Student: The target is a PAS domain-containing protein from Parvularculaceae, and the binder is a 69-residue minibinder.

Target sequence: MKSDVLDNPGKAAERRITERRLTERVKNKWARIARGRLPSLREVEELNLGPDRPFCFAIDLRLSDIFPYFVYMGEEISRFSSAYPLGDPRREKTLLDAAMTKMDQAALNREPVEYSDIKKLDDGRRVAFRSILLPVSENGQDVSHIFGAAKGRML

Starting design: QKIYISEEDQEKISKLIKEDPEKAVKEMRKILGKSVSDRDLATELFKLVPSYELLQELQKALDKYIKSQ

Here is the predicted structure of the unmutated complex.
Amino acid sequence: MKSDVLDNPGKAAERRITERRLTERVKNKWARIARGRLPSLREVEELNLGPDRPFCFAIDLRLSDIFPYFVYMGEEISRFSSAYPLGDPRREKTLLDAAMTKMDQAALNREPVEYSDIKKLDDGRRVAFRSILLPVSENGQDVSHIFGAAKGRML
Amino acid sequence: QKIYISEEDQEKISKLIKEDPEKAVKEMRKILGKSVSDRDLATELFKLVPSYELLQELQKALDKYIKSQ
């Protein structure tokens, strides 16, 4: 389904750029400290993410190999998870579901994984969503954490 | 694989998550049955969590439950 933004194409492009810019900023900052290796969690936590930090989260893969065990969740991510409200759970995916699905890819390939989708809420509203998952290692070899960022916008 | 949980059960579990997350995990297991994986059990529980603070406690309870199996 395509929104009727043909009458205001600049506003639609502005929204997409904002979402892409957040995930690109976080990915680029991770890449600068990675420099061909996997950064540690401390190195990633010390990044100056400024206004992007509330949209970030961290999952510790060593605490569970069954579910995404969040060890940090920014304020906006908490709000984003709540924006996928209780409804028919058979049909909706949450950020936690997406993280669980894409984490294996980031860990196995030892590289960033981008994801985007449009979700329909129970009340008929639609959310455009973009995320990035970034591998982190405490020993330079094994991926121990996934550091991520995500942003959604109502359409 | 879609899992169906009634609105009544969703409300019951949501309340338990706030009151007693260890009991919430056990009650959700009863609702879903033994054939549902621990991964799917976790997913369905996490859909019902309204805040990160409650998620933190539920994660501890769920991890404890899984390791006790």

How does it sit?

Tutor: Every structure and binding effect here is computed rather than measured. Binder helices 3 and 4 face the target. The binder's A42, F46, Q59, L62, D63 and I66 surround target F67, while its Y52, L55 and Q59 lie against target F70.

Student: Take Y52P+L55Q. Y52 touches target F70, Y72 and M73 and hydrogen-bonds to the backbone there, while L55 rests on F70. Would this mutant be predicted to lose grip?

Tutor: Yes, severely, with no reliable pose. Proline removes the ring and its hydrogen bonds, and glutamine puts a polar group against a greasy surface. Either could be responsible.

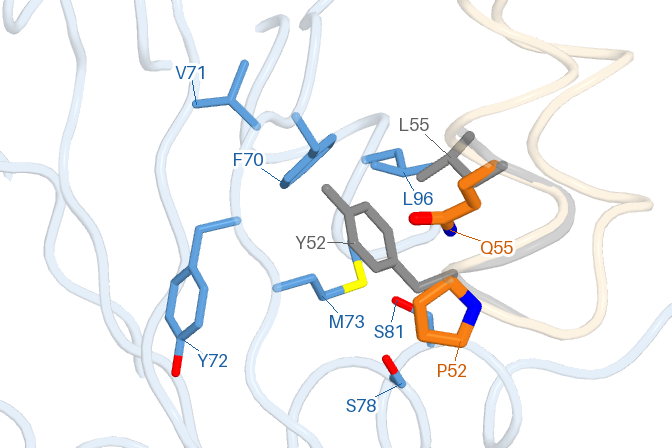
Y52P+L55Q overlaid on the earlier pose near target F70, Y72 and M73, with old side chains gray, new ones orange and target residues blue. Only one of the repeated predictions is pictured each time, with dashes for its possible hydrogen bonds; some don't hold up in repeat predictions, and the text doesn't count them.

Student: D38 grazes target I66, and L48 has no steady contact. What does D38S+L48I do to predicted affinity?

Tutor: It reduces it. The new residues touch no more than the old, but Y52 loses its hydrogen bond to the backbone of target F70, so the effect may be indirect.

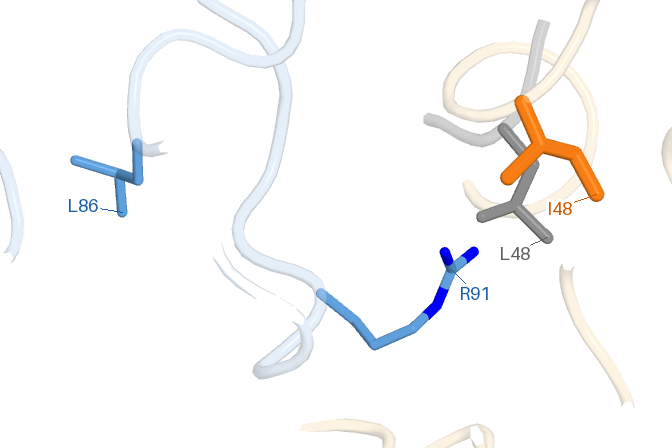
L48I with target L86 and R91.

Student: Q59 touches target F67, Y69 and F70 and hydrogen-bonds to the F70 backbone. K60 brushes target Y69, and D63 meets F67. Does Q59M+K60Y+D63V tighten or loosen the modelled complex?

Tutor: It loosens it greatly, leaving no dependable pose. Methionine cannot replace the glutamine's hydrogen bond, which is one plausible cause among three mutations.

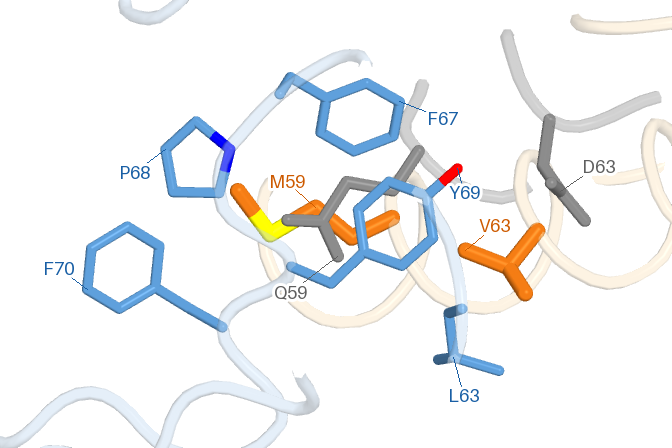
Q59M and D63V near target F67, Y69 and F70.

Student: Neither K2 nor L48 holds a contact with the target. Would K2E+L48A be expected to lose grip?

Tutor: Yes, by a lot. Both positions still make no contact, but the binder shifts, F46 leaves target L96, and Y52 loses its bond to target F70. Perhaps leucine 48 supports the binder's own fold.

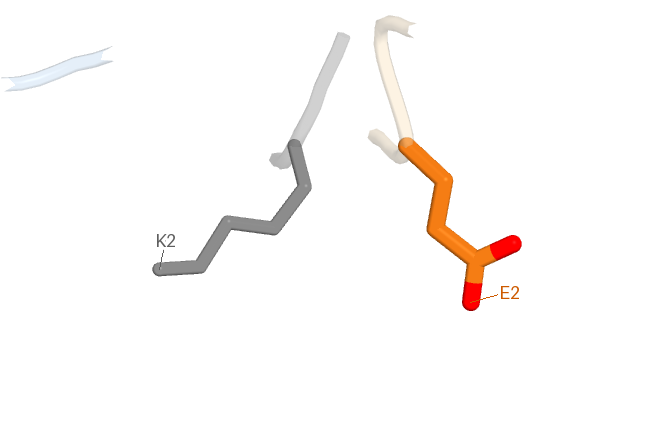
K2E, with the old binder overlaid on the new pose and no target residue close enough to draw.

Student: L62 and D63 both lean on target F67. How does L62E+D63N affect computed affinity?

Tutor: It falls steeply, and no trustworthy pose emerges. Burying glutamate against a phenyl ring is probably costly, though D63N may contribute.

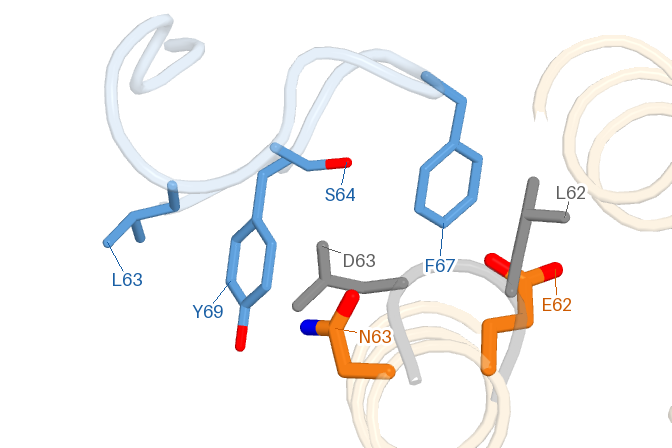
L62E+D63N near target F67 and Y69.

Student: Y52 lies along target F70, Y72 and M73, while Q56 has no lasting contact. In the model, does Y52Q+Q56F tighten or loosen the complex?

Tutor: It tightens it, making this the current lead. Q52 touches target M73 and hydrogen-bonds to its backbone, and F56 covers target F70 and V71. The pose moves, bringing K47 to target K93, L55 to M73 and D63 to Y69. The new hydrophobic cover may help, but the two mutations cannot be separated.

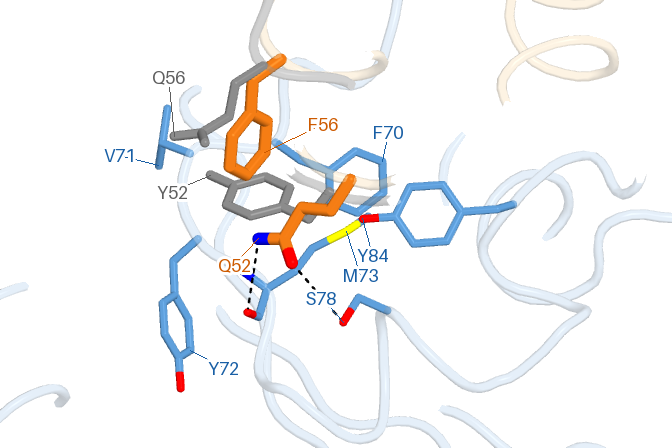
Y52Q+Q56F beside target F70, V71 and M73.

Student: In that lead, K47 touches target K93, Q59 bonds to the target F70 backbone, and D63 meets target F67 and Y69. Would K47Y+Q59L+D63F lose grip in the prediction?

Tutor: Yes, heavily, with no credible pose. Leucine also lacks the amide of Q59, so extra hydrophobic surface may be a poor trade for that hydrogen bond.

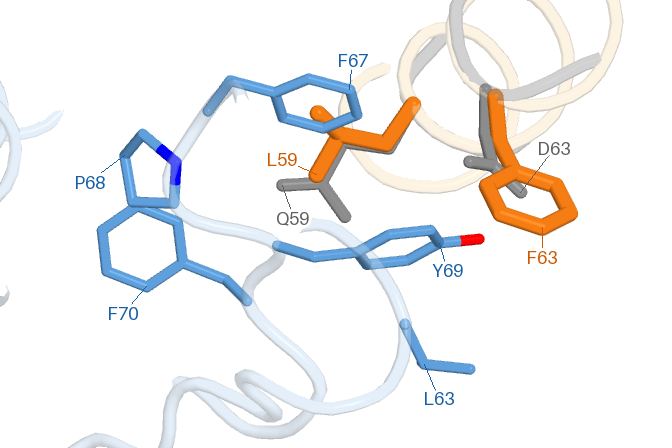
Q59L and D63F overlaid on the earlier pose near target F67, Y69 and F70.

Student: F46 rests on target F67, and V49 is a loop residue without steady contact. What does F46L+V49Q do to predicted affinity?

Tutor: It drops sharply, and the placement becomes uncertain. Leucine may not fill the space of the ring, or glutamine may disturb the loop.

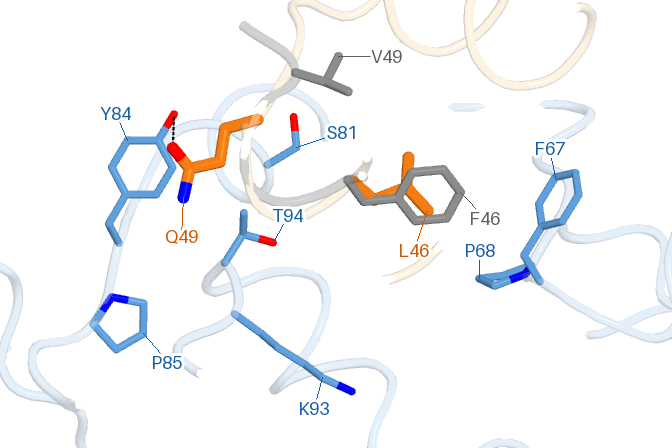
F46L+V49Q near target F67, S81 and K93.

Student: R39 now touches target I66, and Q52 holds target M73. Is the modelled complex tighter or looser with R39K+Q52Y?

Tutor: Much looser, without a reliable pose. Lysine keeps the charge but lacks arginine's flat guanidinium, and tyrosine may no longer suit the shifted interface.

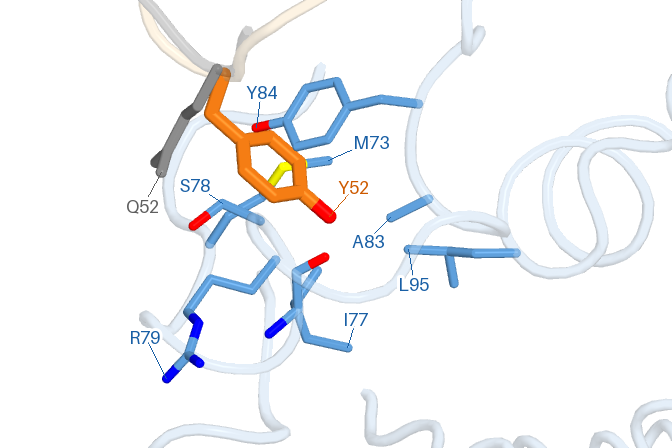
Q52Y overlaid on the earlier pose near target M73, S78 and Y84.

Student: L48 and S51 have no steady hold on the target. Would L48V+S51W be predicted to lose grip?

Tutor: Yes, substantially. Neither new residue engages the target, so the contacts do not explain it.

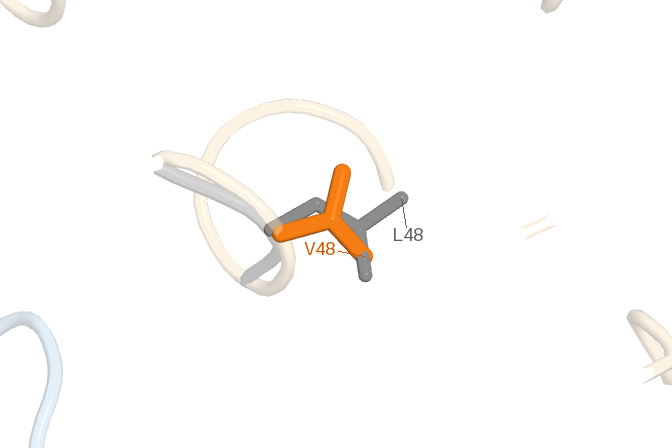
L48V, with the old binder overlaid on the new pose and no target residue within drawing range.

Student: Q10, in helix 1, makes no steady contact, and A42 sits against target F67. What happens to computed affinity with Q10Y+A42I?

Tutor: It is greatly reduced, with no convincing pose. Branched isoleucine may crowd F67 where alanine fits, although Q10Y could also matter.

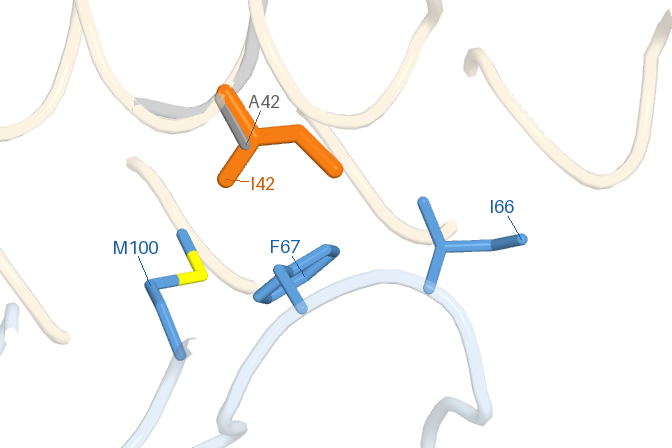
A42I overlaid on the earlier pose near target I66, F67 and M100.

Student: T43 grazes target K93, V49 has no steady contact, and L55 touches target F70 and M73. Does T43D+V49P+L55F tighten or loosen the modelled complex?

Tutor: It tightens it, and becomes the current lead. D43 lies against target K93, though also near the like charge of target D97. F55 offers F70 and M73 a broader face, and P49, still without contact, may stiffen the loop. The pose shifts, and K67 hydrogen-bonds to the backbone of target L63. No one mutation can take the credit.

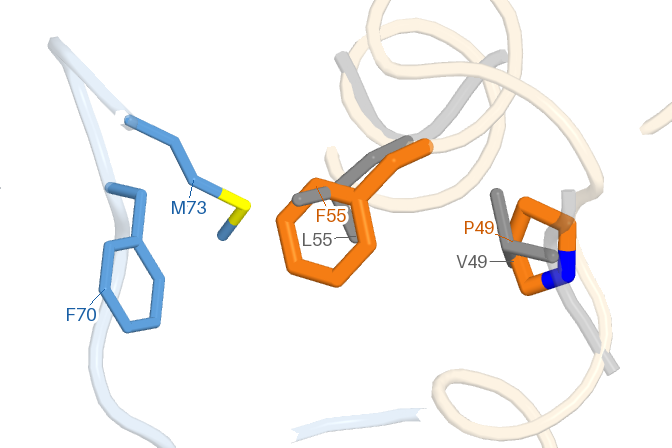
L55F and V49P with target F70 and M73, the old binder overlaid on the new pose.

Student: Q52 bonds to target M73, and F56 now covers target F70 and Y72. Would Q52Y+F56E be expected to lose grip?

Tutor: Yes. Y52 reaches target M73, S81 and L96 but lacks the hydrogen bond, E56 finds no steady partner, and F46 leaves target F67 as the binder moves. A charge probably suits this hydrophobic patch poorly.

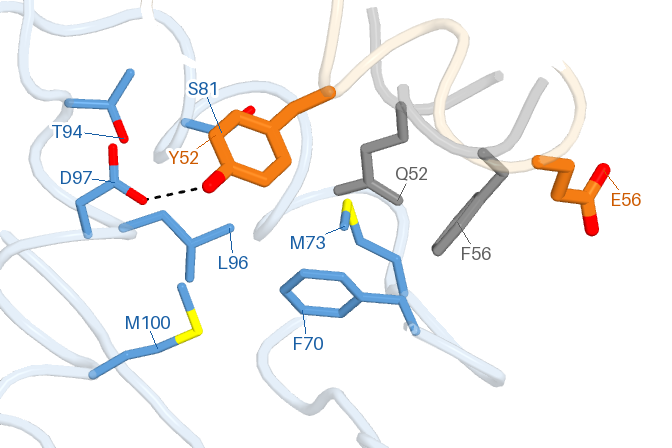
Q52Y+F56E near target F70, M73, S81 and L96, with the old binder overlaid on the new pose.

Student: R39 touches target I66, F67 and R91, despite sharing a charge with R91, and F46 rests on F67. What does R39I+F46P do to predicted affinity?

Tutor: It cuts it drastically, and no dependable pose remains. Proline removes a ring and probably distorts helix 3, while isoleucine lacks arginine's reach.

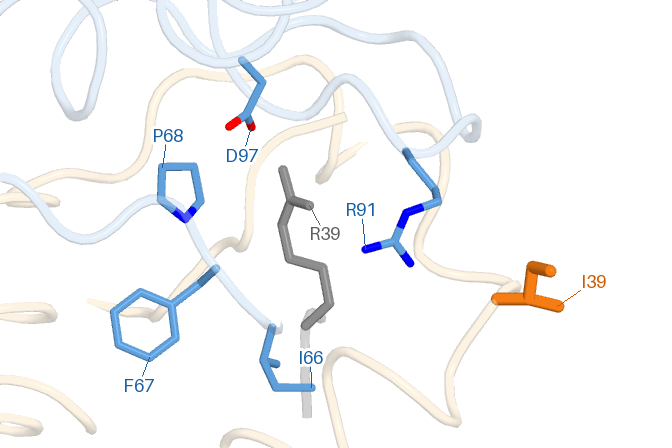
R39I overlaid on the earlier pose near target I66, F67 and R91.

Student: Q1 has no steady contact, F46 and Q59 both meet target F67, and Q59 bonds to target F70. Is the computed complex tighter or looser with Q1Y+F46V+Q59W?

Tutor: Far looser, with no trustworthy placement. Valine may leave a gap beside F67, and tryptophan is probably too bulky to stand in for the glutamine.

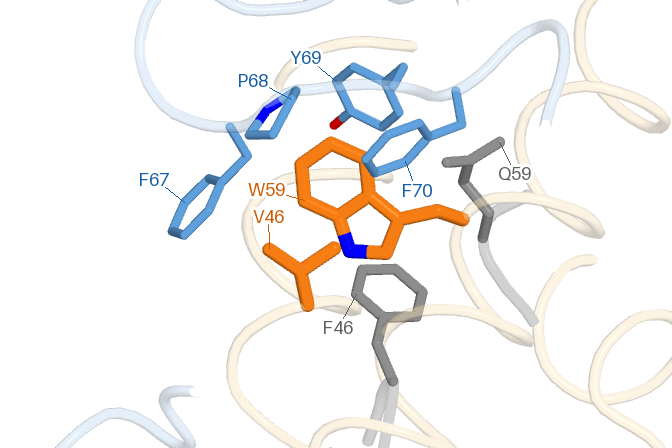
F46V and Q59W near target F67, Y69 and F70.

Student: R39 spans target I66, F67 and R91, and F55 covers target F70 and M73. Would R39L+F55Y lose grip in the model?

Tutor: Yes, markedly. L39 keeps only I66 and Y55 only F70. D43 gains a salt bridge to target K93, but that apparently cannot repay the lost packing.

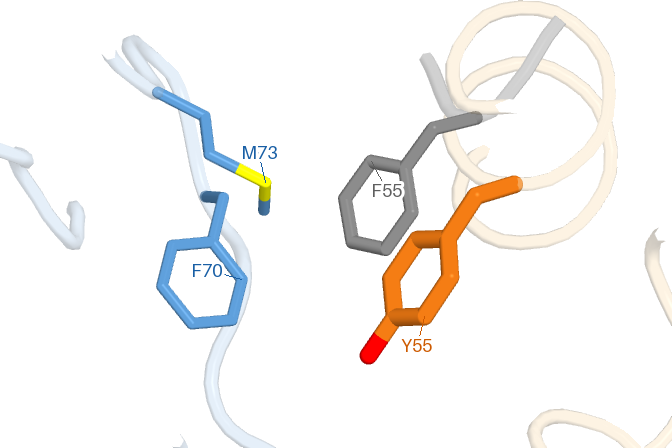
F55Y beside target F70 and M73.

Student: K47 now touches target T94, and Q52 bonds to the target M73 backbone. How does K47E+Q52M change predicted affinity?

Tutor: It lowers it. E47 forms a salt bridge with target K93, and M52 touches target M73 and S78. Losing the backbone hydrogen bond may outweigh both.

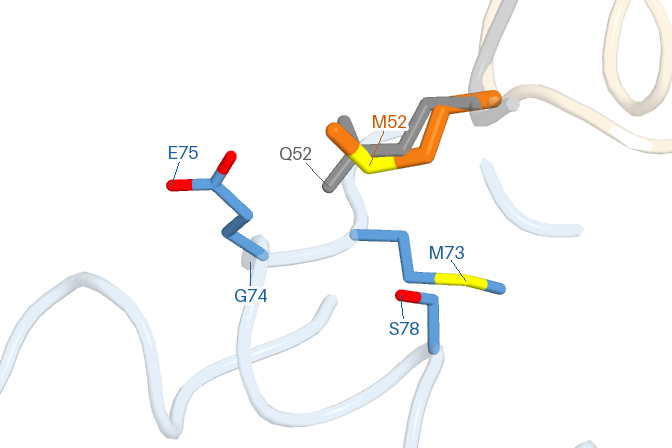
Q52M near target M73, E75 and S78.

Student: D40 forms a salt bridge with target R91, and R39 touches target I66, F67 and R91. Does R39Y+D40N tighten or loosen the modelled complex?

Tutor: It loosens it. Y39 only skims I66, and neutral N40 loses the bridge. D43 pairs with target K93, seemingly too little to compensate.

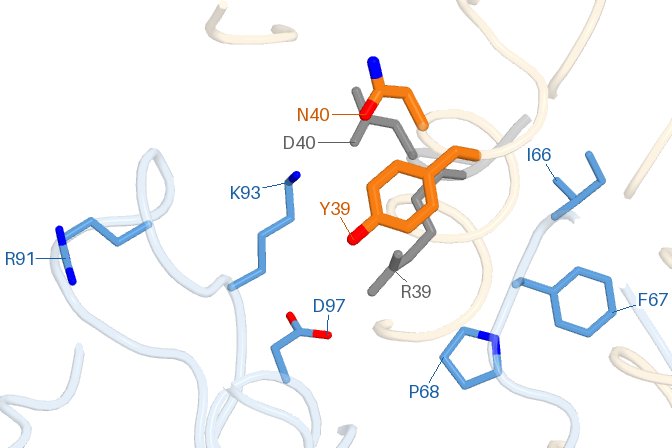
R39Y+D40N near target I66, F67, R91 and K93.

Student: Q1 makes no steady contact, and F56 covers target F70 and Y72. Would Q1E+F56M be predicted to lose grip?

Tutor: No, its predicted grip tightens, and it becomes the current lead. E1 has no steady partner, while M56 settles on target V71. D43 forms a salt bridge with target K93, and the F46 backbone hydrogen-bonds to target S81. Flexible methionine may let the helices seat better, though Q1E could contribute.

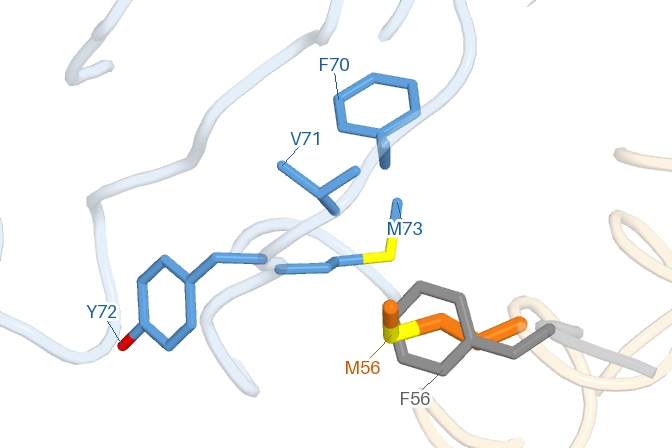
F56M beside target F70, V71 and Y72.

Student: Which design is best overall?

Tutor: That one, which carries Q1E+T43D+V49P+Y52Q+L55F+Q56M relative to the start. It is predicted to bind far better, with a confidently modelled interface.

Final design: EKIYISEEDQEKISKLIKEDPEKAVKEMRKILGKSVSDRDLADELFKLPPSQELFMELQKALDKYIKSQ

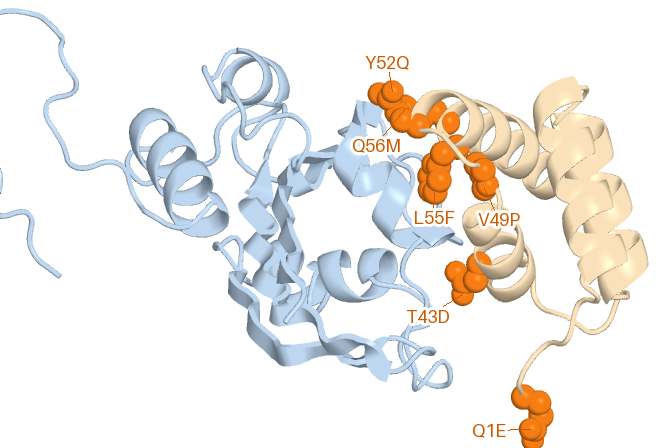
The final complex, with the target pale blue, the binder pale orange and side chains that differ from the start as orange spheres.

Student: What does this target want from a binder?

Tutor: The predictions favor enclosing target F67 with a long R39, a small A42, an aromatic F46 and aliphatic L62 and I66. They favor Q59 for its hydrogen bond to the target F70 backbone, with D63 beside target Y69. Along target F70 to M73, they prefer glutamine at 52, phenylalanine at 55 and a hydrophobic residue at 56, with methionine in the best design. Acidic D40 and D43 complement target K93.

They disfavor charges against the hydrophobic patch, bulk at 42, shrinking F46, and replacing R39 or Q59. Every mutant that alters L48 also fares worse, although it has no steady target contact. Since the mutations always come in groups, each of these preferences is an inference.